The binder covered a mostly helical face of a protein kinase domain-containing protein from Rodentolepis nana, where a hydrophobic patch lay among charged and polar side chains. The design was a 69-residue minibinder with two helices.

Target sequence, possibly one domain of the protein: MKTPVRWSSPEALGNEGMVNSKSDVWQFGILSYEVFTHGATPYEHYKDKDDAGRAIQRGETLERPSLCPEEYYALMTDCWQLSQDSRPTFREVKRKLEELIESVDERFVPDWANYF

Starting binder: MKKKKDKKKRKKSVIAMVIFRFRKIAKKYILEEEKEKKGGGDEEKKEENEKNRRKAERIEYLIEKLLKN

Predicted complex (target, then binder):
């Protein structure tokens, strides 16, 4: 089952044999981007999906959405490491989300709940 | 002693909030798929409808991965 280009990890676009659970972690980061942008299309400045795919494969990542806390964005950029081994596992993603709450006050619960 | 309970309650609440927001995105794609089925059958719309279905399925799969780890 193939994910659309704009949501795909670099290995999903270039070498499907390398797709694994770290590819799913990439998609978690993209989904988080969608949440904090109220459903914006990833890489929307590339109107052609093939251009977006080439940008992904060369390592271009999405900018921090204005509603996204910096600490959450750091997790998203960890999910978008080109090397699969450098990306967190889902267990580590869950742990980092829990740590954000312990170290962050009201900033982690931003007004974005009102936009969805 | 109550502080440990409060932190555990907050952790659970944040994960639930993330899942809730992910499901709102999935619902958006499900609604777009239903709209495309009514809108006709040209080749470009069929591809977009399949992409919407795949996105919604991927979101539920990602939620399951987050909950089970």
């Amino acid at each position: 089952m193939k994910t659309p280009v704009r949501w795909s990890s670099p290995e999903a676009l270039g070498n499907e044999g390398m797709v694994n659970s770290k590819s799913d972690v990439w998609q978690f980061g993209i989904l988080s981007y969608e949440v904090f942008t109220h459903g914006a299309t990833p890489y929307e400045h590339y109107k052609d999906k093939d251009d977006a795919g080439r940008a992904i494969q060369r390592g271009e990542t999405l900018e921090r959405p204005s509603l996204c806390p910096e600490e959450y964005y750091a997790l998203m950029t960890d999910c978008w490491q080109l090397s699969q081994d450098s990306r967190p596992t889902f267990r580590e993603v869950k742990r980092k989300l829990e740590e954000l709450i312990e170290s962050v006050d009201e900033r982690f619960v931003p007004d974005w709940a009102n936009y969805f | 002693m109550k502080k440990k309970k409060d932190k555990k309650k907050r952790k659970k609440s944040v994960i639930a909030m993330v899942i809730f927001r992910f499901r709102k995105i999935a619902k958006k794609y499900i609604l777009e798929e239903e709209k495309e089925k009514k809108g006709g059958g040209d080749e470009e719309k069929k591809e977009e409808n399949e992409k919407n279905r795949r996105k919604a399925e991927r979101i539920e799969y990602l939620i399951e991965k987050l909950l089970k780890n």

Every structure and outcome here was computed, and none was confirmed by experiment.

## Round 1

In the binder's second helix, lysine 51 went to tryptophan, lysine 55 to leucine and arginine 58 to leucine. Lys51 had sat near target Lys49, Lys55 against target Pro4 and Trp7, and Arg58 had made a salt bridge to target Asp24 and a hydrogen bond to Gln27. Set against the start, predicted binding was far inferior. No reliable pose emerged, so the cause stayed unclear.

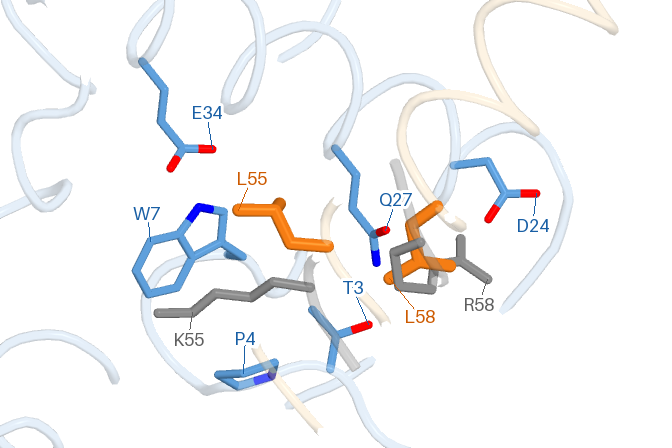
Arginine 58 and lysine 55 to leucine, overlaid on the earlier pose near target Trp7, Asp24 and Gln27, with old side chains gray, new ones orange and target residues blue. Only one of the repeated predictions is pictured each time, with dashes for its possible hydrogen bonds; a bond that most other predictions lack is treated as absent in the text.

## Round 2

Phenylalanine 22 to glutamine, in the first helix, accompanied arginine 58 to leucine. Phe22 had rested on target Phe28, Leu31 and Val35. Modelled binding went down. Gln22 touched only target Leu31, and Leu58 only Gln27. Losing the salt bridge plausibly contributed.

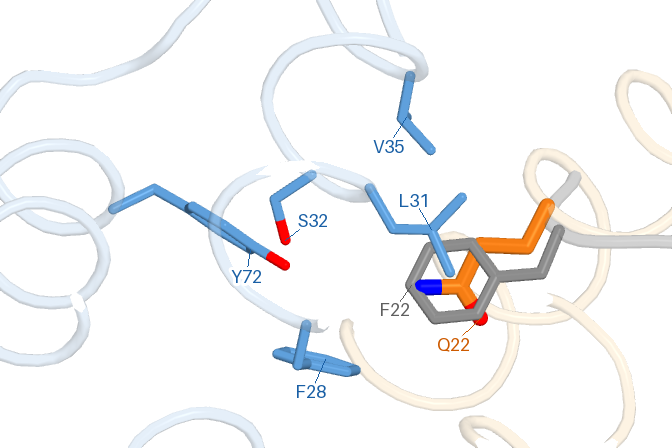
Phenylalanine 22 to glutamine beside target Phe28, Leu31 and Val35.

## Round 3

Phenylalanine 22 to serine came with lysine 11 to glycine, in a loop where Lys11 had touched target Glu98 and paired with Glu102. With these mutations, engagement was predicted to be enhanced, and both were kept. Ser22 touched target Leu31, Gly11 grazed target Trp112, and the pose shifted, bringing binder Val14, Met17 and Val18 onto target Tyr72, Phe36 and Phe28, respectively. Smaller side chains may have let the helix settle onto this aromatic surface.

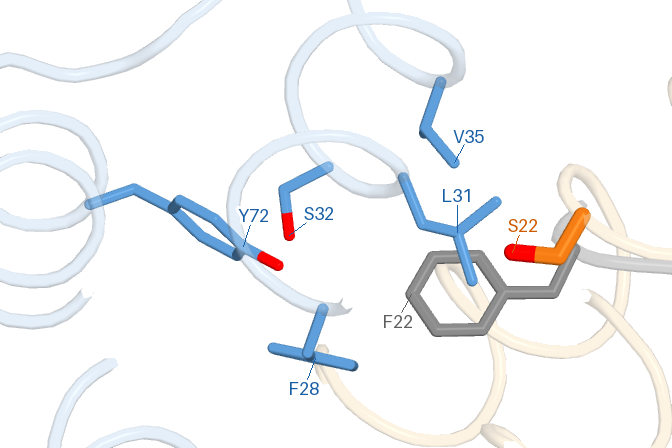
Phenylalanine 22 to serine near target Phe28, Leu31 and Tyr72.

## Round 4

Serine 22 went to proline, arginine 54 to lysine and arginine 58 to isoleucine. Their target partners had been Leu31, Met1, and Asp24 with Gln27, respectively. The model expected binding to fall steeply and could not place the binder reliably. Proline may have disrupted the first helix, and isoleucine could not form the salt bridge.

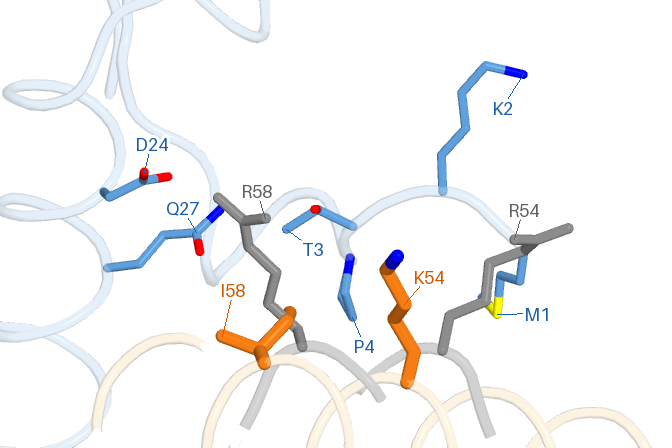
Arginine 58 to isoleucine and arginine 54 to lysine near target Met1, Asp24 and Gln27.

## Round 5

Isoleucine 15 went to leucine, lysine 55 to tryptophan and asparagine 69 to glutamine. Ile15 had touched target Lys94, Leu97 and Glu98; Lys55, target Pro4 and Trp7; and terminal Asn69, target Phe90 and Arg91. Against the best design so far, computed binding was superior, and all three were kept.

Trp55 spanned target Thr3, Trp7, Gln27 and Leu31 and hydrogen-bonded to Glu34. Leu15 kept the same partners, while Gln69 added target Lys94. Tryptophan's broad ring and NH donor probably suited this mixed surface, though its contribution was not isolated.

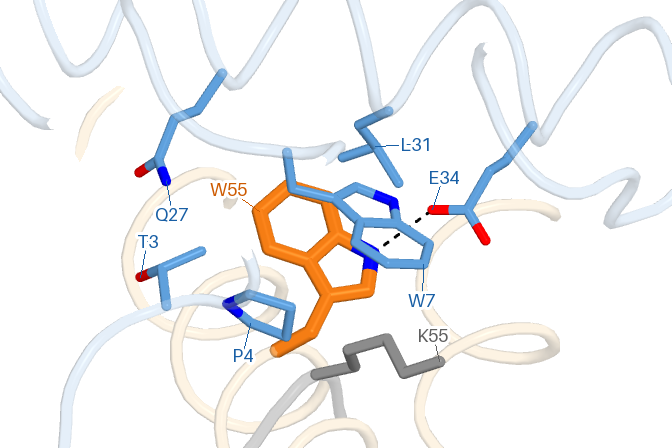
Lysine 55 to tryptophan among target Trp7, Gln27, Leu31 and Glu34.

## Round 6

In the first helix, lysine 27 went to glutamine and tyrosine 29 to histidine. Lys27 had no stable partner, and Tyr29 had hydrogen-bonded to target Glu34. Predicted binding stayed put, and neither was kept. His29 retained that bond, suggesting that either ring could serve.

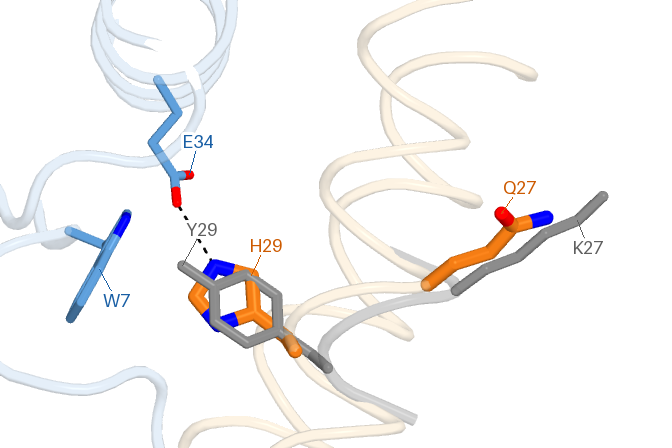
Tyrosine 29 to histidine and lysine 27 to glutamine, with target Trp7 and Glu34.

## Round 7

Lysine 24 went to glycine, glutamate 50 to arginine and tyrosine 61 to arginine. Lys24 had grazed target Asp111, Glu50 had touched target Met1, and Tyr61 had hydrogen-bonded to target Asp24. With this set, engagement was expected to be severely impaired. No dependable pose remained. Glycine's flexibility within a helix or the loss of Tyr61 could have been responsible.

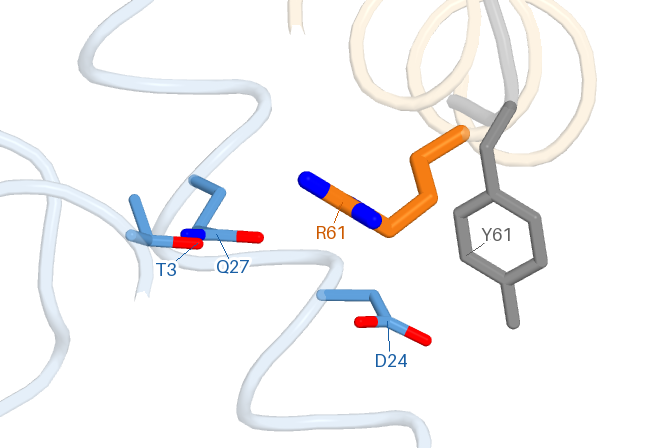
Tyrosine 61 to arginine, overlaid on the earlier pose near target Asp24 and Gln27.

## Round 8

Glutamate 33 went to serine and arginine 54 to valine. Glu33 had made no lasting contact, while Arg54 had hydrogen-bonded to the backbone of target Met1. The model expected binding to rise, and both were carried forward. Ser33 stayed off the interface and Val54 only brushed target Lys2, Thr3 and Pro4, so the contacts did not explain the gain.

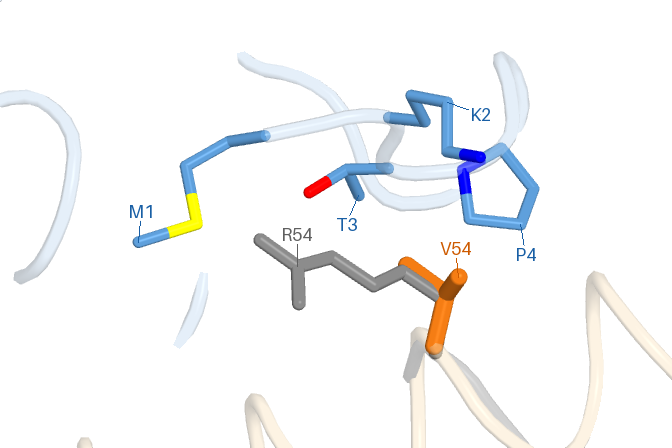
Arginine 54 to valine beside target Met1 through Pro4.

## Round 9

Arginine 21 to alanine and glutamate 44 to lysine joined tyrosine 61 to arginine. Arg21, in the first helix, had lain against target Val35 and Tyr115 and hydrogen-bonded to His38. Glu44 had no regular partner. Compared with the best design so far, predicted binding was inferior. Ala21 touched target Val35, Trp112 and Tyr115, but Arg61 lost hold of target Asp24. Together with round 7, this suggested that Tyr61 mattered.

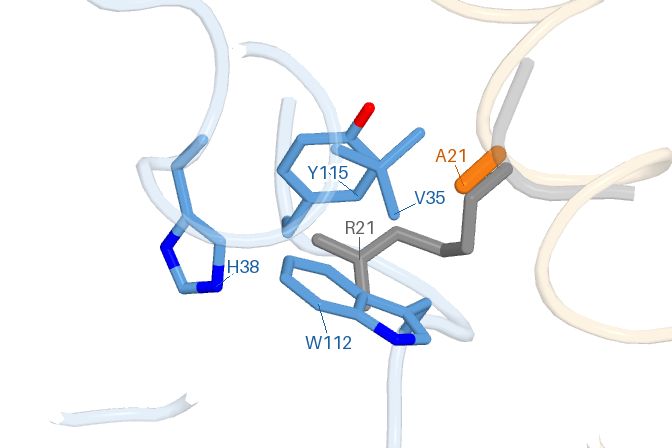
Arginine 21 to alanine near target Val35, His38 and Tyr115.

## Round 10

Arginine 21 to alanine was paired with lysine 27 to glutamine, off the interface. Computed binding stayed level, and neither was adopted. Ala21 touched target Val35 and Trp112, and binder Lys24 reached target Phe116. The bond to target His38 appeared dispensable.

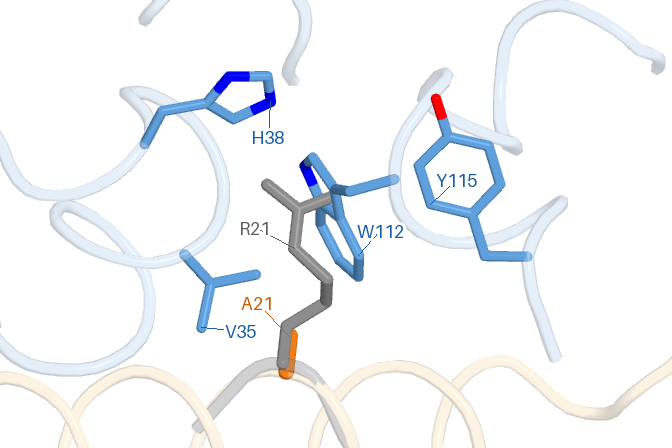
Arginine 21 to alanine beside target Val35, His38 and Trp112.

## Round 11

Methionine 17 to glutamine came with arginine 21 to alanine and lysine 27 to glutamine. Met17 had leaned on target Phe36 and Trp112. With all three, engagement was predicted to be preserved, and none was kept. Gln17 retained only target Trp112, so the Phe36 contact seemed optional.

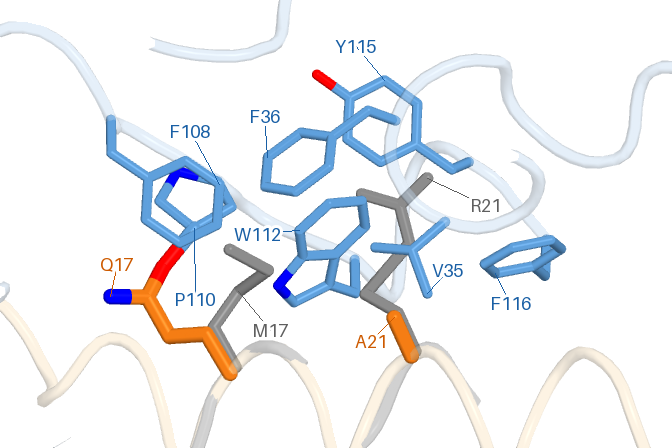
Arginine 21 to alanine and methionine 17 to glutamine near target Val35, Phe36 and Trp112.

## Round 12

Arginine 58 went to proline and leucine 67 to valine. Arg58 had held target Asp24 and Gln27, and Leu67 had made a backbone hydrogen bond to target Lys94. The model expected binding to fall sharply and found no convincing pose. Proline probably both removed the salt bridge and distorted the second helix, although valine may have contributed.

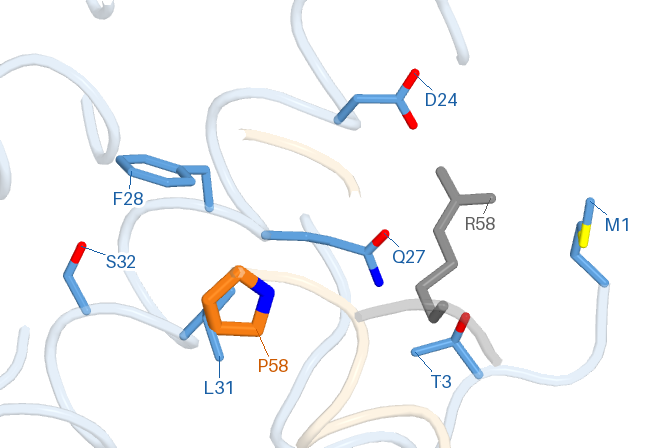
Arginine 58 to proline, overlaid on the earlier pose near target Asp24 and Gln27.

## Round 13

Methionine 17 went to glutamine, isoleucine 25 to valine and glutamate 50 to arginine. Ile25 had touched target Glu34 and Val35, and Glu50 by now had no steady partner. Predicted binding was indistinguishable from that of the best design so far, which stood. Gln17 lost contact, while Val25 met target Leu31 and Glu34, apparently an adequate hydrophobic substitute.

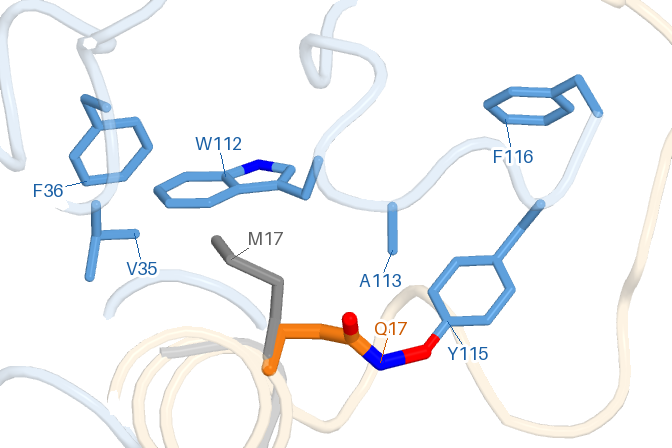
Methionine 17 to glutamine near target Phe36 and Trp112.

## Round 14

Arginine 21 to alanine came with lysine 51 to aspartate, at a position touching target Pro4. Modelled binding stayed put, and neither was retained. Ala21 met target Val35, Trp112 and Phe116. Asp51 still touched target Pro4, suggesting that charge mattered little there.

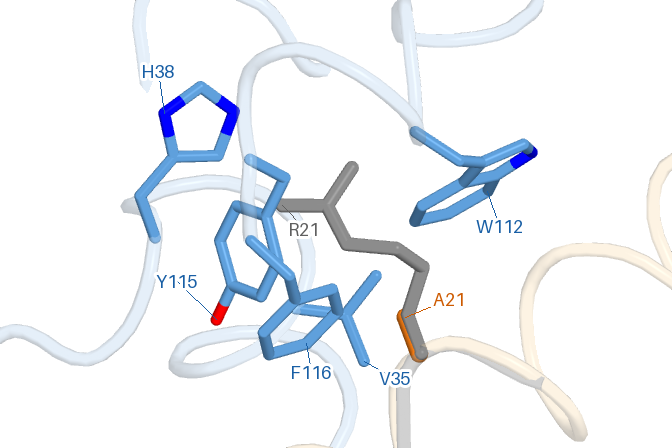
Arginine 21 to alanine among target Val35, Trp112 and Phe116.

## Round 15

Methionine 17 went to glutamine and lysine 24, which had skimmed target Tyr115, to glycine. With this pair, engagement was expected to be preserved, and neither was kept. Gln17 touched target Phe108, and Gly24 had no stable contact. Since Gly24 and Arg50 had each now been tolerated, Arg61 became the likeliest cause of the loss in round 7.

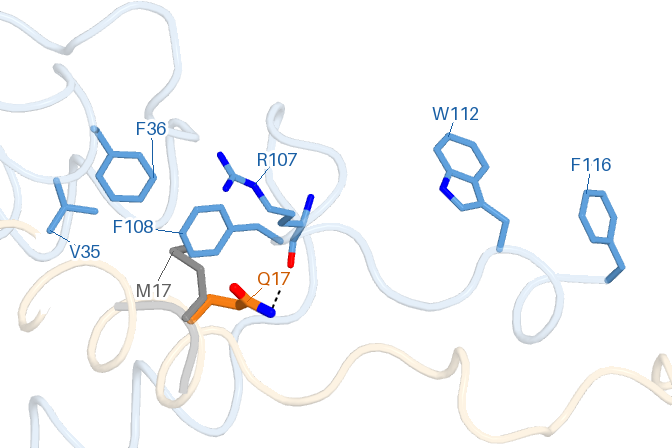
Methionine 17 to glutamine near target Phe36, Phe108 and Trp112.

## Round 16

Arginine 21 to alanine accompanied leucine 62 to isoleucine, in the second helix, where Leu62 had rested on target Asp24 and Gln27. The model expected binding to hold, and neither was adopted. Ile62 met target Gln27, Phe28 and Phe90, while binder Tyr61 and Lys65 lost hydrogen bonds to target Asp24 and Ser21. New packing may have offset those losses.

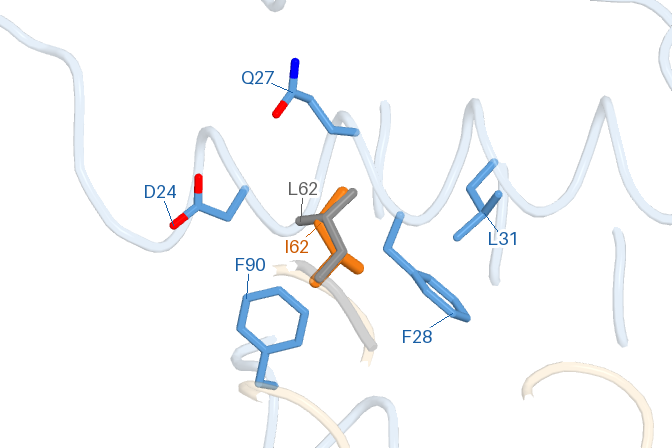
Leucine 62 to isoleucine among target Asp24, Gln27, Phe28 and Phe90.

## The final design and the target's preferences

The best design came from round 8, combined the mutations of rounds 3, 5 and 8, and was predicted to bind far better than the start.

Final binder: MKKKKDKKKRGKSVLAMVIFRSRKIAKKYILESEKEKKGGGDEEKKEENEKNRVWAERIEYLIEKLLKQ

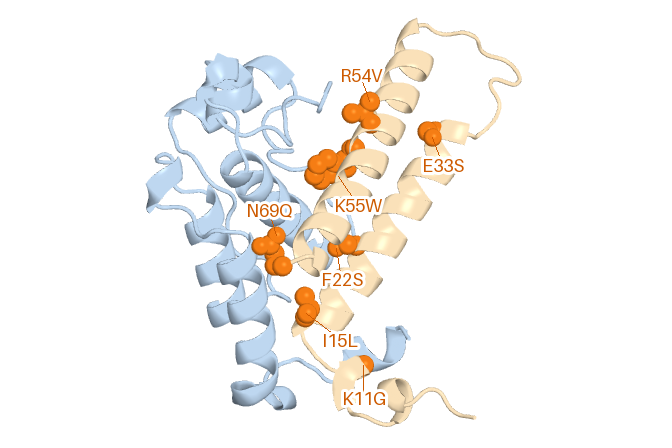
The final complex, with the target pale blue, the binder pale orange and mutated side chains as orange spheres.

The predictions favored a second helix that surrounded target Asp24 with charged or hydrogen-bonding partners: binder Arg58, Tyr61 and Lys65. They also favored designs with a large aromatic at binder position 55, reaching target Trp7, Leu31 and Glu34, and a small residue at 22, though each arrived with other mutations. Binder Val14, Leu15, Val18, Phe20, Ile25, Ile59, Leu62 and Leu66 supplied hydrophobic packing, several of them untested, and position 29 offered a hydrogen bond to target Glu34.

Binder positions 17, 21, 24 and 27 appeared tolerant. The predictions argued against proline within either helix, arginine at 61 and, most consistently, replacing Arg58, since every variant without it fared worse.